# Designing a nanobody against a DUF1653 domain-containing protein from Pseudomonadota

Target sequence: MLSNVPAASAESTPEIEAFRPGVYRHYKGNCYLALGIARADETNEPVVVYTRLYPREGLPMSTRLLRIWNEPVMTESGPVPRFTYIGHTTPAA

Starting nanobody (both chains numbered sequentially): QVQLQESGGGLVQPGGSLRLSCAASGSISLIFWMGWYRQAPGKQREQVATILYSGRLVYADSVKGRFTISRDNAKNTVYLQMNSLKPEDTAVYYCNAYVALRTGPRENSWGQGTQVTVSS

In silico complex, binder last:
């Protein structure tokens, strides 16, 4: 880590700073490409813009609040990540 | 990478109280959730209490009303206040955290565990 790498702005939040664009696996198994974070105009809240990496009818791109993106799904055995970062490529089929 | 240090376990009589602490250390950017599991001999590890980044609290049914999780964000520490303890609460209690590091992957970390024994 270089000490002179530009720091995040003072207004950046830890959630925004921790976000990584790339391929995620949803806890139900399907993969998505997270393109980045956008600001929702209606609420001024950060949202993840993402697209499914499997065929299905309907609009392929979706948004989800960054806060919800990062929340666990509560299972009988405790919390699990809703979305798990797996890299910049999908796993081999 | 992330280290979790539990403390506060011990031997207590039924109806007594204990307070567990767990401090997270390392190059932590964000703690997505942090909390406690427990495991009694011969049983599966079970979730006890979790505090989410948002502050939302999630408890196992068996401890609702008796246990309270809280946190000190400045210290990256969570606490479990355990009141009205029962023999059935006897277990090793493990701290768990899901964190983002400043550099590197997200990490699902576990403490070494602290023994809680409730017996007369």
């Amino acid at each position: 880590m270089l000490s002179n790498v530009p720091a995040a702005s003072a207004e950046s939040t830890p959630e925004i700073e921790a976000f990584r664009p790339g391929v995620y696996r949803h806890y139900k198994g399907n993969c998505y490409l997270a393109l980045g974070i956008a600001r929702a105009d209606e609420t001024n809240e950060p949202v993840v813009v993402y697209t499914r990496l499997y065929p299905r009818e309907g609009l392929p791109m979706s948004t989800r609040l960054l806060r919800i993106w990062n929340e666990p799904v509560m299972t009988e055995s405790g919390p699990v990540p809703r979305f798990t970062y797996i890299g910049h490529t999908t796993p081999a089929a | 990478q992330v280290q979790l240090q539990e403390s506060g376990g011990g031997l207590v009589q039924p109806g007594g109280s204990l307070r567990l602490s767990c401090a997270a250390s390392g190059s932590i950017s964000l703690i997505f959730w942090m909390g406690w599991y427990r495991q009694a001999p011969g049983k599966q590890r079970e979730q006890v209490a979790t505090i989410l980044y948002s502050g939302r609290l999630v408890y196992a049914d068996s401890v609702k009303g008796r246990f309270t999780i809280s946190r000190d964000n400045a210290k990256n520490t969570v606490y479990l206040q355990m009141n009205s303890l029962k023999p059935e609460d006897t277990a090793v209690y493990y701290c768990n955290a899901y964190v983002a590091l400043r550099t590197g992957p997200r990490e699902n970390s576990w403490g070494q565990g602290t023994q809680v024994t409730v017996s007369s």

All structures and binding outcomes here are computed predictions, not laboratory measurements.

## Candidate 1

Q: What does Y53F do in the binder's CDR2?

A: It scores below the starting design, which remains the running best. Tyr53 packs against the target's Glu15, and phenylalanine keeps that contact while adding Pro14. Removing the hydroxyl may leave a less suitable ring beside the charged glutamate, but the contacts do not settle the cause.

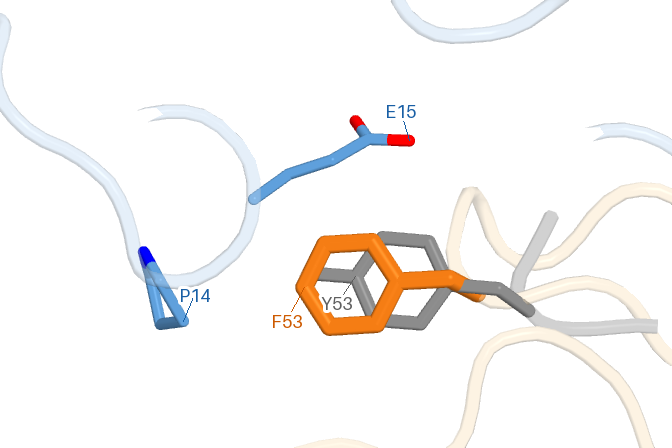
Y53F beside target Pro14 and Glu15, with the old side chain gray, the new one orange and target residues blue. In every panel, a dashed line is a polar contact in that particular model; the description keeps to bonds found in a majority of the models.

## Candidate 2

Q: How do L30I in CDR1 and Y98K in CDR3 fare?

A: The pair is computed to be unfavorable and is dropped. Ile30, like leucine, rests on the target's Pro14 and Glu15, but Lys98 only grazes target Pro81, where tyrosine packed. Losing a ring against proline plausibly hurts, though neither substitution is tested alone.

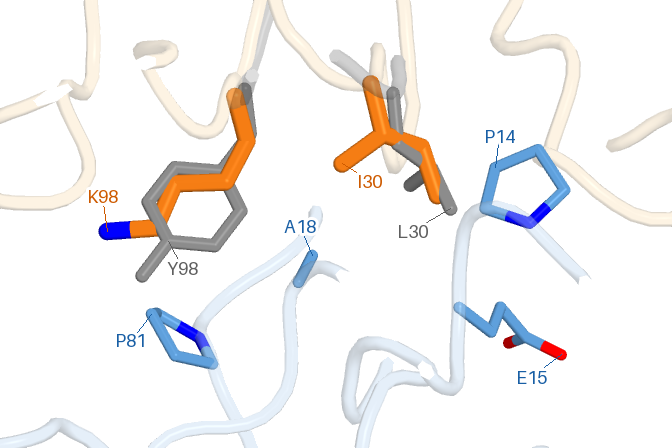
L30I and Y98K with target Pro14, Glu15, Ala18 and Pro81.

## Candidate 3

Q: What follows from L57I in CDR2 and T103S in CDR3?

A: The candidate scores level with the running best and is not kept. Neither position holds a steady target contact before or after, which may explain why these conservative swaps matter little.

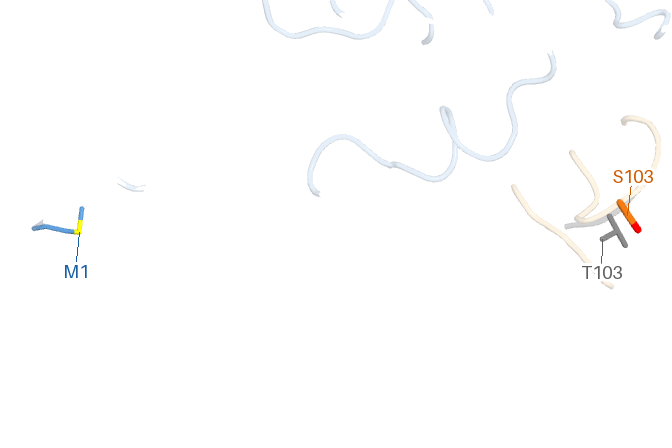
T103S with target Met1.

## Candidate 4

Q: What happens with W33Y in CDR1 and R56P in CDR2?

A: This pair scores far below the running best and is discarded. Trp33 lay against the target's Pro72, Pro79, Val80 and Pro81, while Arg56 brushed Glu71. The variant has no reliable predicted placement. A smaller ring may cover the nonpolar patch poorly, or proline may distort CDR2.

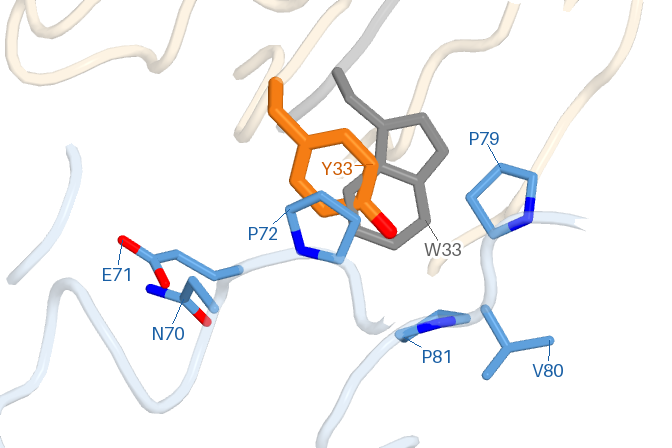
W33Y with target Asn70, Glu71, Pro72, Pro79, Val80 and Pro81.

## Candidate 5

Q: What about S54D in CDR2 with Y98W in CDR3?

A: Together they are computed to be strongly unfavorable and are dropped. Ser54 grazed the target's Glu71, whereas aspartate makes no steady contact, possibly because like charges repel. Trp98 still packs on target Pro81, so any cost of its bulk is not evident from the contacts.

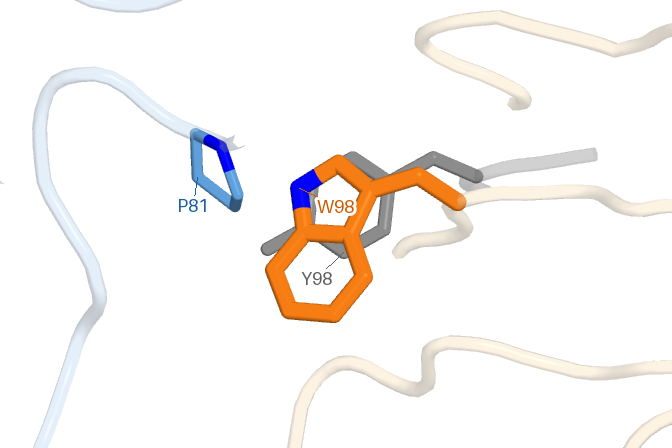
Y98W beside target Pro81.

## Candidate 6

Q: How does F32T in CDR1 combine with R56N in CDR2?

A: The result scores far below the running best, which stands. Phe32 packed against the target's Asn70 and Arg56 lightly touched Glu71, but the variant cannot be placed with confidence. Losing either the broad ring or the positive charge near glutamate could be responsible.

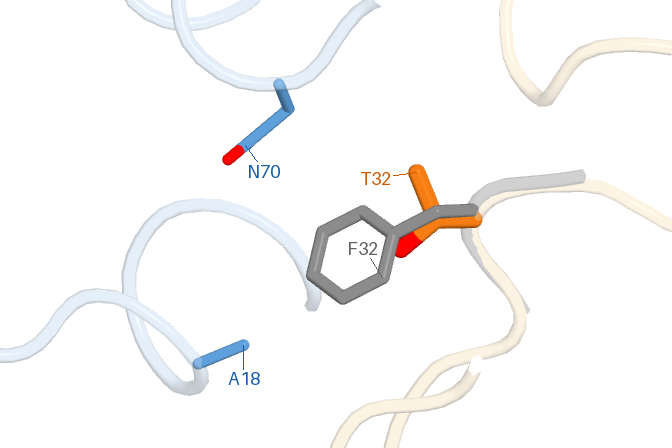
F32T, laid onto the earlier design's pose, with target Ala18 and Asn70.

## Candidate 7

Q: What does R106Y do in CDR3?

A: It scores above the starting design and becomes the running best. Arg106 only skimmed the target's Ala18, Phe19 and Asn70. Tyrosine packs against target Arg20 and Tyr85 and hydrogen-bonds to the backbone of Ala18 and Arg20. The backbones of binder Leu101 and Gly104 also gain hydrogen bonds to Arg20, suggesting that the ring helps seat the whole loop.

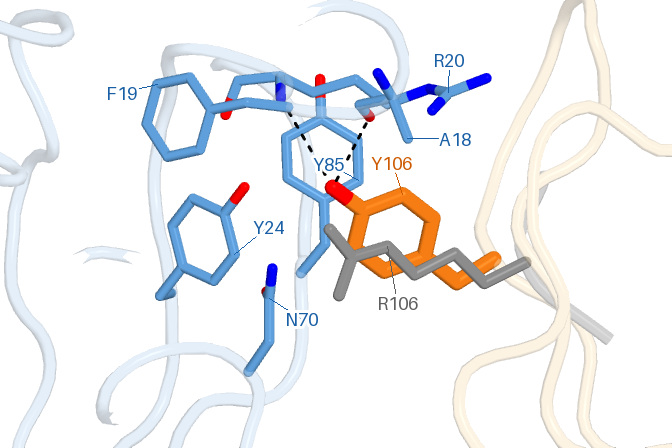
R106Y with target Ala18, Phe19, Arg20, Tyr24, Asn70 and Tyr85.

## Candidate 8

Q: What comes of S29L in CDR1 and V58Y in CDR2?

A: The pair is computed to be favorable, and both carry forward. Ser29 hardly reached the target's Ala18, while leucine packs against the helical Glu17 and Ala18. Tyr58 meets target Met74, as valine did. Both larger side chains may bury more surface, but their contributions cannot be separated.

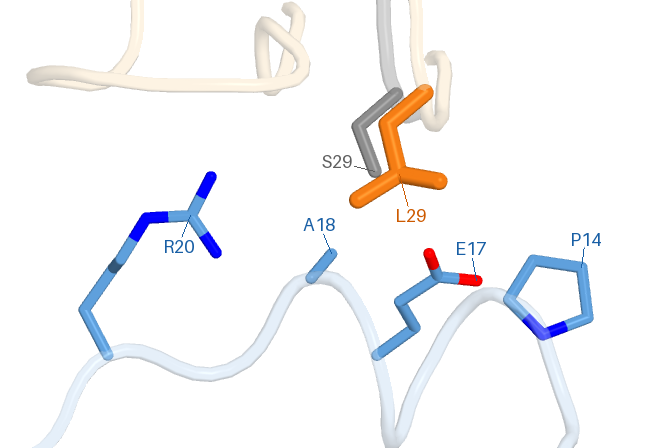
S29L with target Pro14, Glu17, Ala18 and Arg20.

## Candidate 9

Q: How do Y58W in CDR2 and Y106N in CDR3 compare?

A: They score below the running best and are set aside. Trp58 stays on the target's Met74. Asn106, however, loses tyrosine's packing on target Arg20 and Tyr85 along with its hydrogen bonds. That makes the small polar residue the likelier cause.

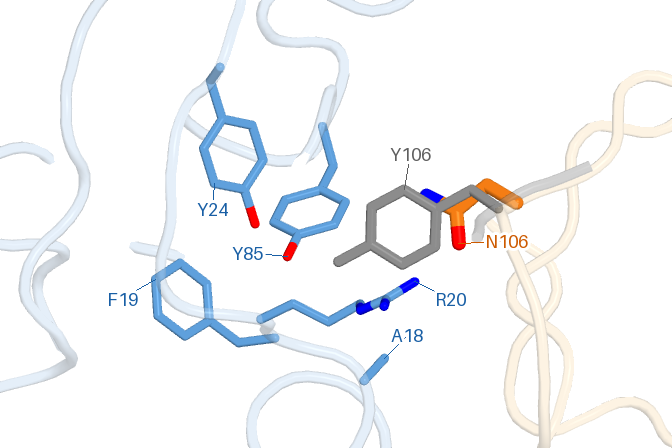
Y106N with target Ala18, Phe19, Arg20, Tyr24 and Tyr85.

## Candidate 10

Q: What is the effect of R102D in CDR3?

A: The charge reversal is computed to be about neutral, and Arg102 stays. Both side chains make only glancing contact with the target's Arg20, so charge here seems to matter little in this design.

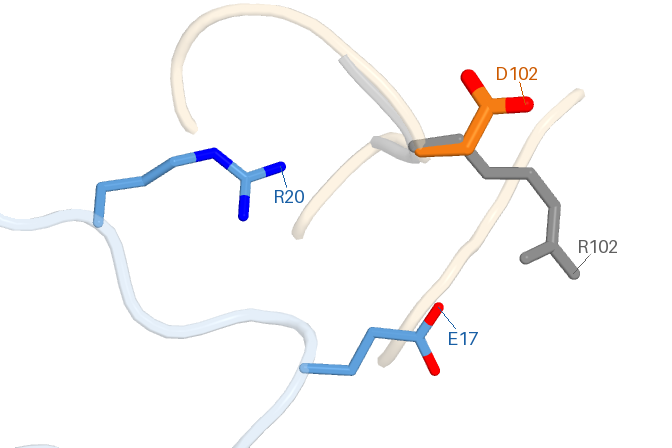
R102D with target Glu17 and Arg20.

## Candidate 11

Q: What happens with F32L and W33L in CDR1?

A: This candidate scores below the running best and is not retained. Leu32 still meets the target's Asn70, and Leu33 still meets Pro72, Pro79, Val80 and Pro81. Leucines probably cover these surfaces less fully than flat rings. Binder Tyr106 also loses its hydrogen bond to the backbone of target Arg20.

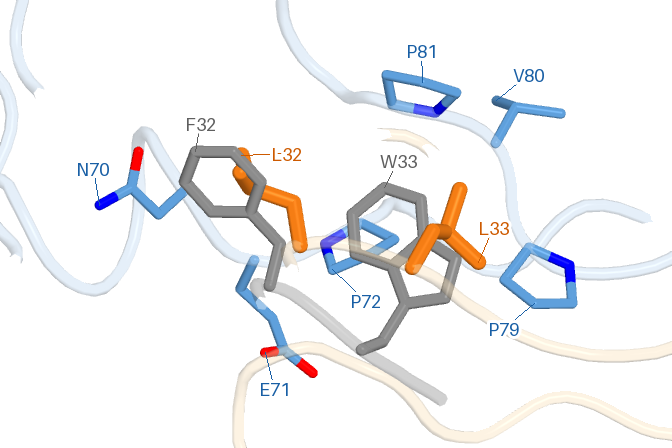
W33L and F32L with target Asn70, Glu71, Pro72, Pro79, Val80 and Pro81.

## Candidate 12

Q: How do Y53G in CDR2 and T103N in CDR3 fare?

A: The pair scores above the running best and replaces it. Glycine gives up tyrosine's packing on the target's Glu15, and position 103 still has no steady contact. Binder Leu29 takes over target Pro14 from Leu30, and binder Thr50 gains target Pro79. Removing the ring may let the loops settle differently, but neither substitution can be credited alone.

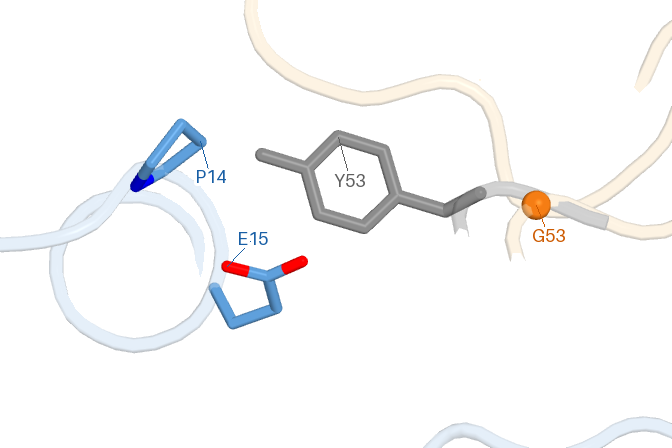
Y53G with target Pro14 and Glu15.

## Candidate 13

Q: What do L30Y and F32L do in CDR1?

A: They are computed to be strongly unfavorable and are dropped. Tyr30 keeps leucine's contacts with the target's Glu15 and Ala18 and adds Pro14, while Leu32 stays on Asn70. Binder Leu29 loses Pro14, and framework Tyr37 loses its hydrogen bond to the backbone of target Ser77. The bulkier residue at 30 may shift the fit.

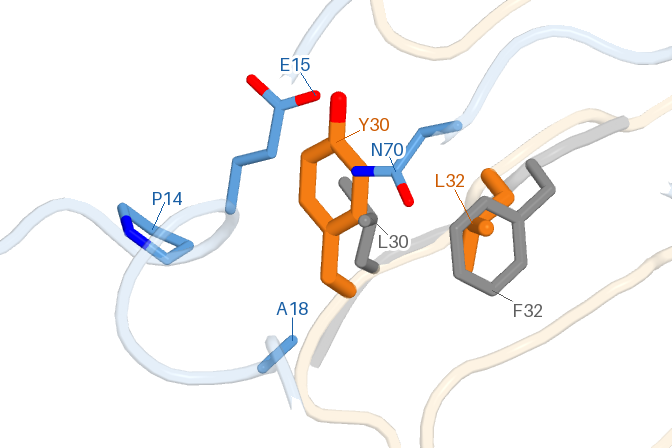
L30Y and F32L with target Pro14, Glu15, Ala18 and Asn70.

## Candidate 14

Q: What does F32L do alone?

A: It scores below the running best, so Phe32 stays. Leucine still touches the target's Asn70, but binder Leu29 loses target Pro14, and binder Tyr106 loses its hydrogen bonds to the backbone of Ala18 and Arg20. The phenyl ring may help position these other contacts. The steeper fall in candidate 13 suggests that L30Y adds its own cost.

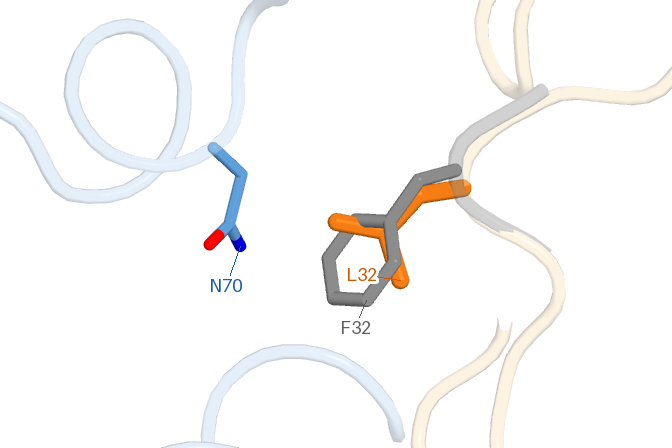
F32L beside target Asn70.

## Candidate 15

Q: What follows from W33Q in CDR1?

A: The substitution scores far below the running best and is discarded. Glutamine keeps the target's Pro72 and hydrogen-bonds to the backbone of Pro79, but gives up tryptophan's packing on Pro79, Val80 and Pro81. A polar bond apparently cannot replace broad nonpolar coverage.

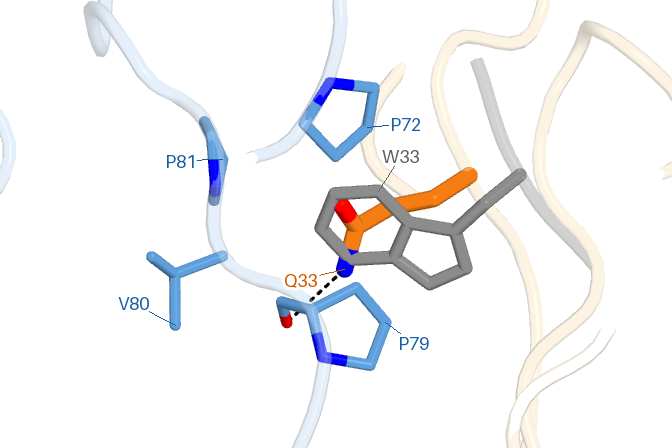
W33Q with target Pro72, Pro79, Val80 and Pro81.

## Candidate 16

Q: How do L29I in CDR1 and Y106F in CDR3 compare?

A: The pair scores about even with the running best, which is retained. Ile29 keeps leucine's contacts with the target's Pro14, Glu17 and Ala18. Phe106 still packs on target Arg20 and Tyr85 but lacks tyrosine's hydrogen bonds to Ala18, Arg20 and Tyr24. The ring seems to matter more than the hydroxyl, unless Ile29 offsets a loss.

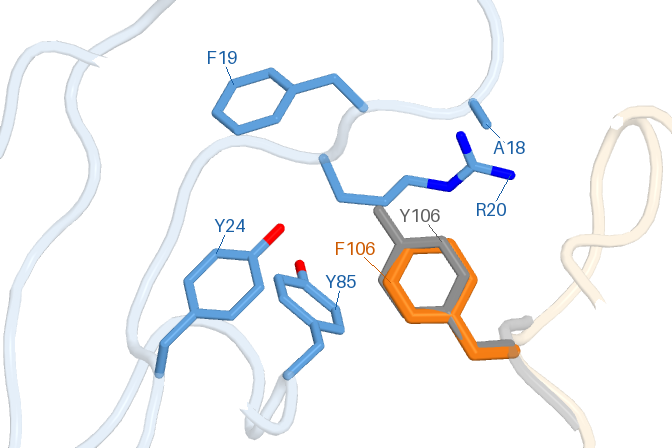
Y106F with target Ala18, Phe19, Arg20, Tyr24 and Tyr85.

## The final design

Candidate 12 is the overall best, carrying S29L, Y53G, V58Y, T103N and R106Y. It scores far above the starting design, and its interface is predicted with confidence.

Final sequence: QVQLQESGGGLVQPGGSLRLSCAASGSILLIFWMGWYRQAPGKQREQVATILGSGRLYYADSVKGRFTISRDNAKNTVYLQMNSLKPEDTAVYYCNAYVALRNGPYENSWGQGTQVTVSS

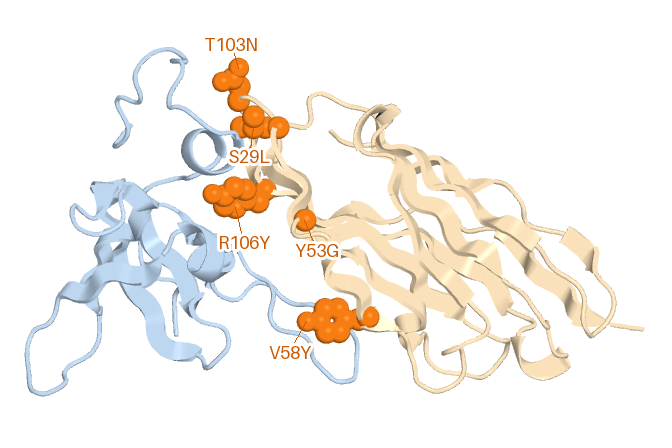
The final complex, with the target pale blue, the binder pale orange and side chains that differ from the start as orange spheres.

## What this target wants

The predictions favor aromatic rings at the binder's main contacts: Trp33 across the target's proline-rich loop, Phe32 against Asn70, and tyrosine or phenylalanine at 106 against Arg20 and Tyr85. Binder Tyr98 on target Pro81 and Tyr58 on Met74 also look worth keeping, though neither is tested alone.

Against the target helix spanning Pro14 to Ala18, the predictions favor aliphatic residues: leucine or isoleucine at binder position 29 and leucine at 30. Position 53 needs no ring in the best design. Binder Arg56 and Arg102 form modelled salt bridges with target Glu71 and Glu17, respectively, although reversing the charge at 102 makes little difference in an earlier design.

The computed results argue against smaller or polar replacements at 32 and 33 and, less directly, against tyrosine at 30, asparagine at 106, aspartate at 54 and replacing Arg56.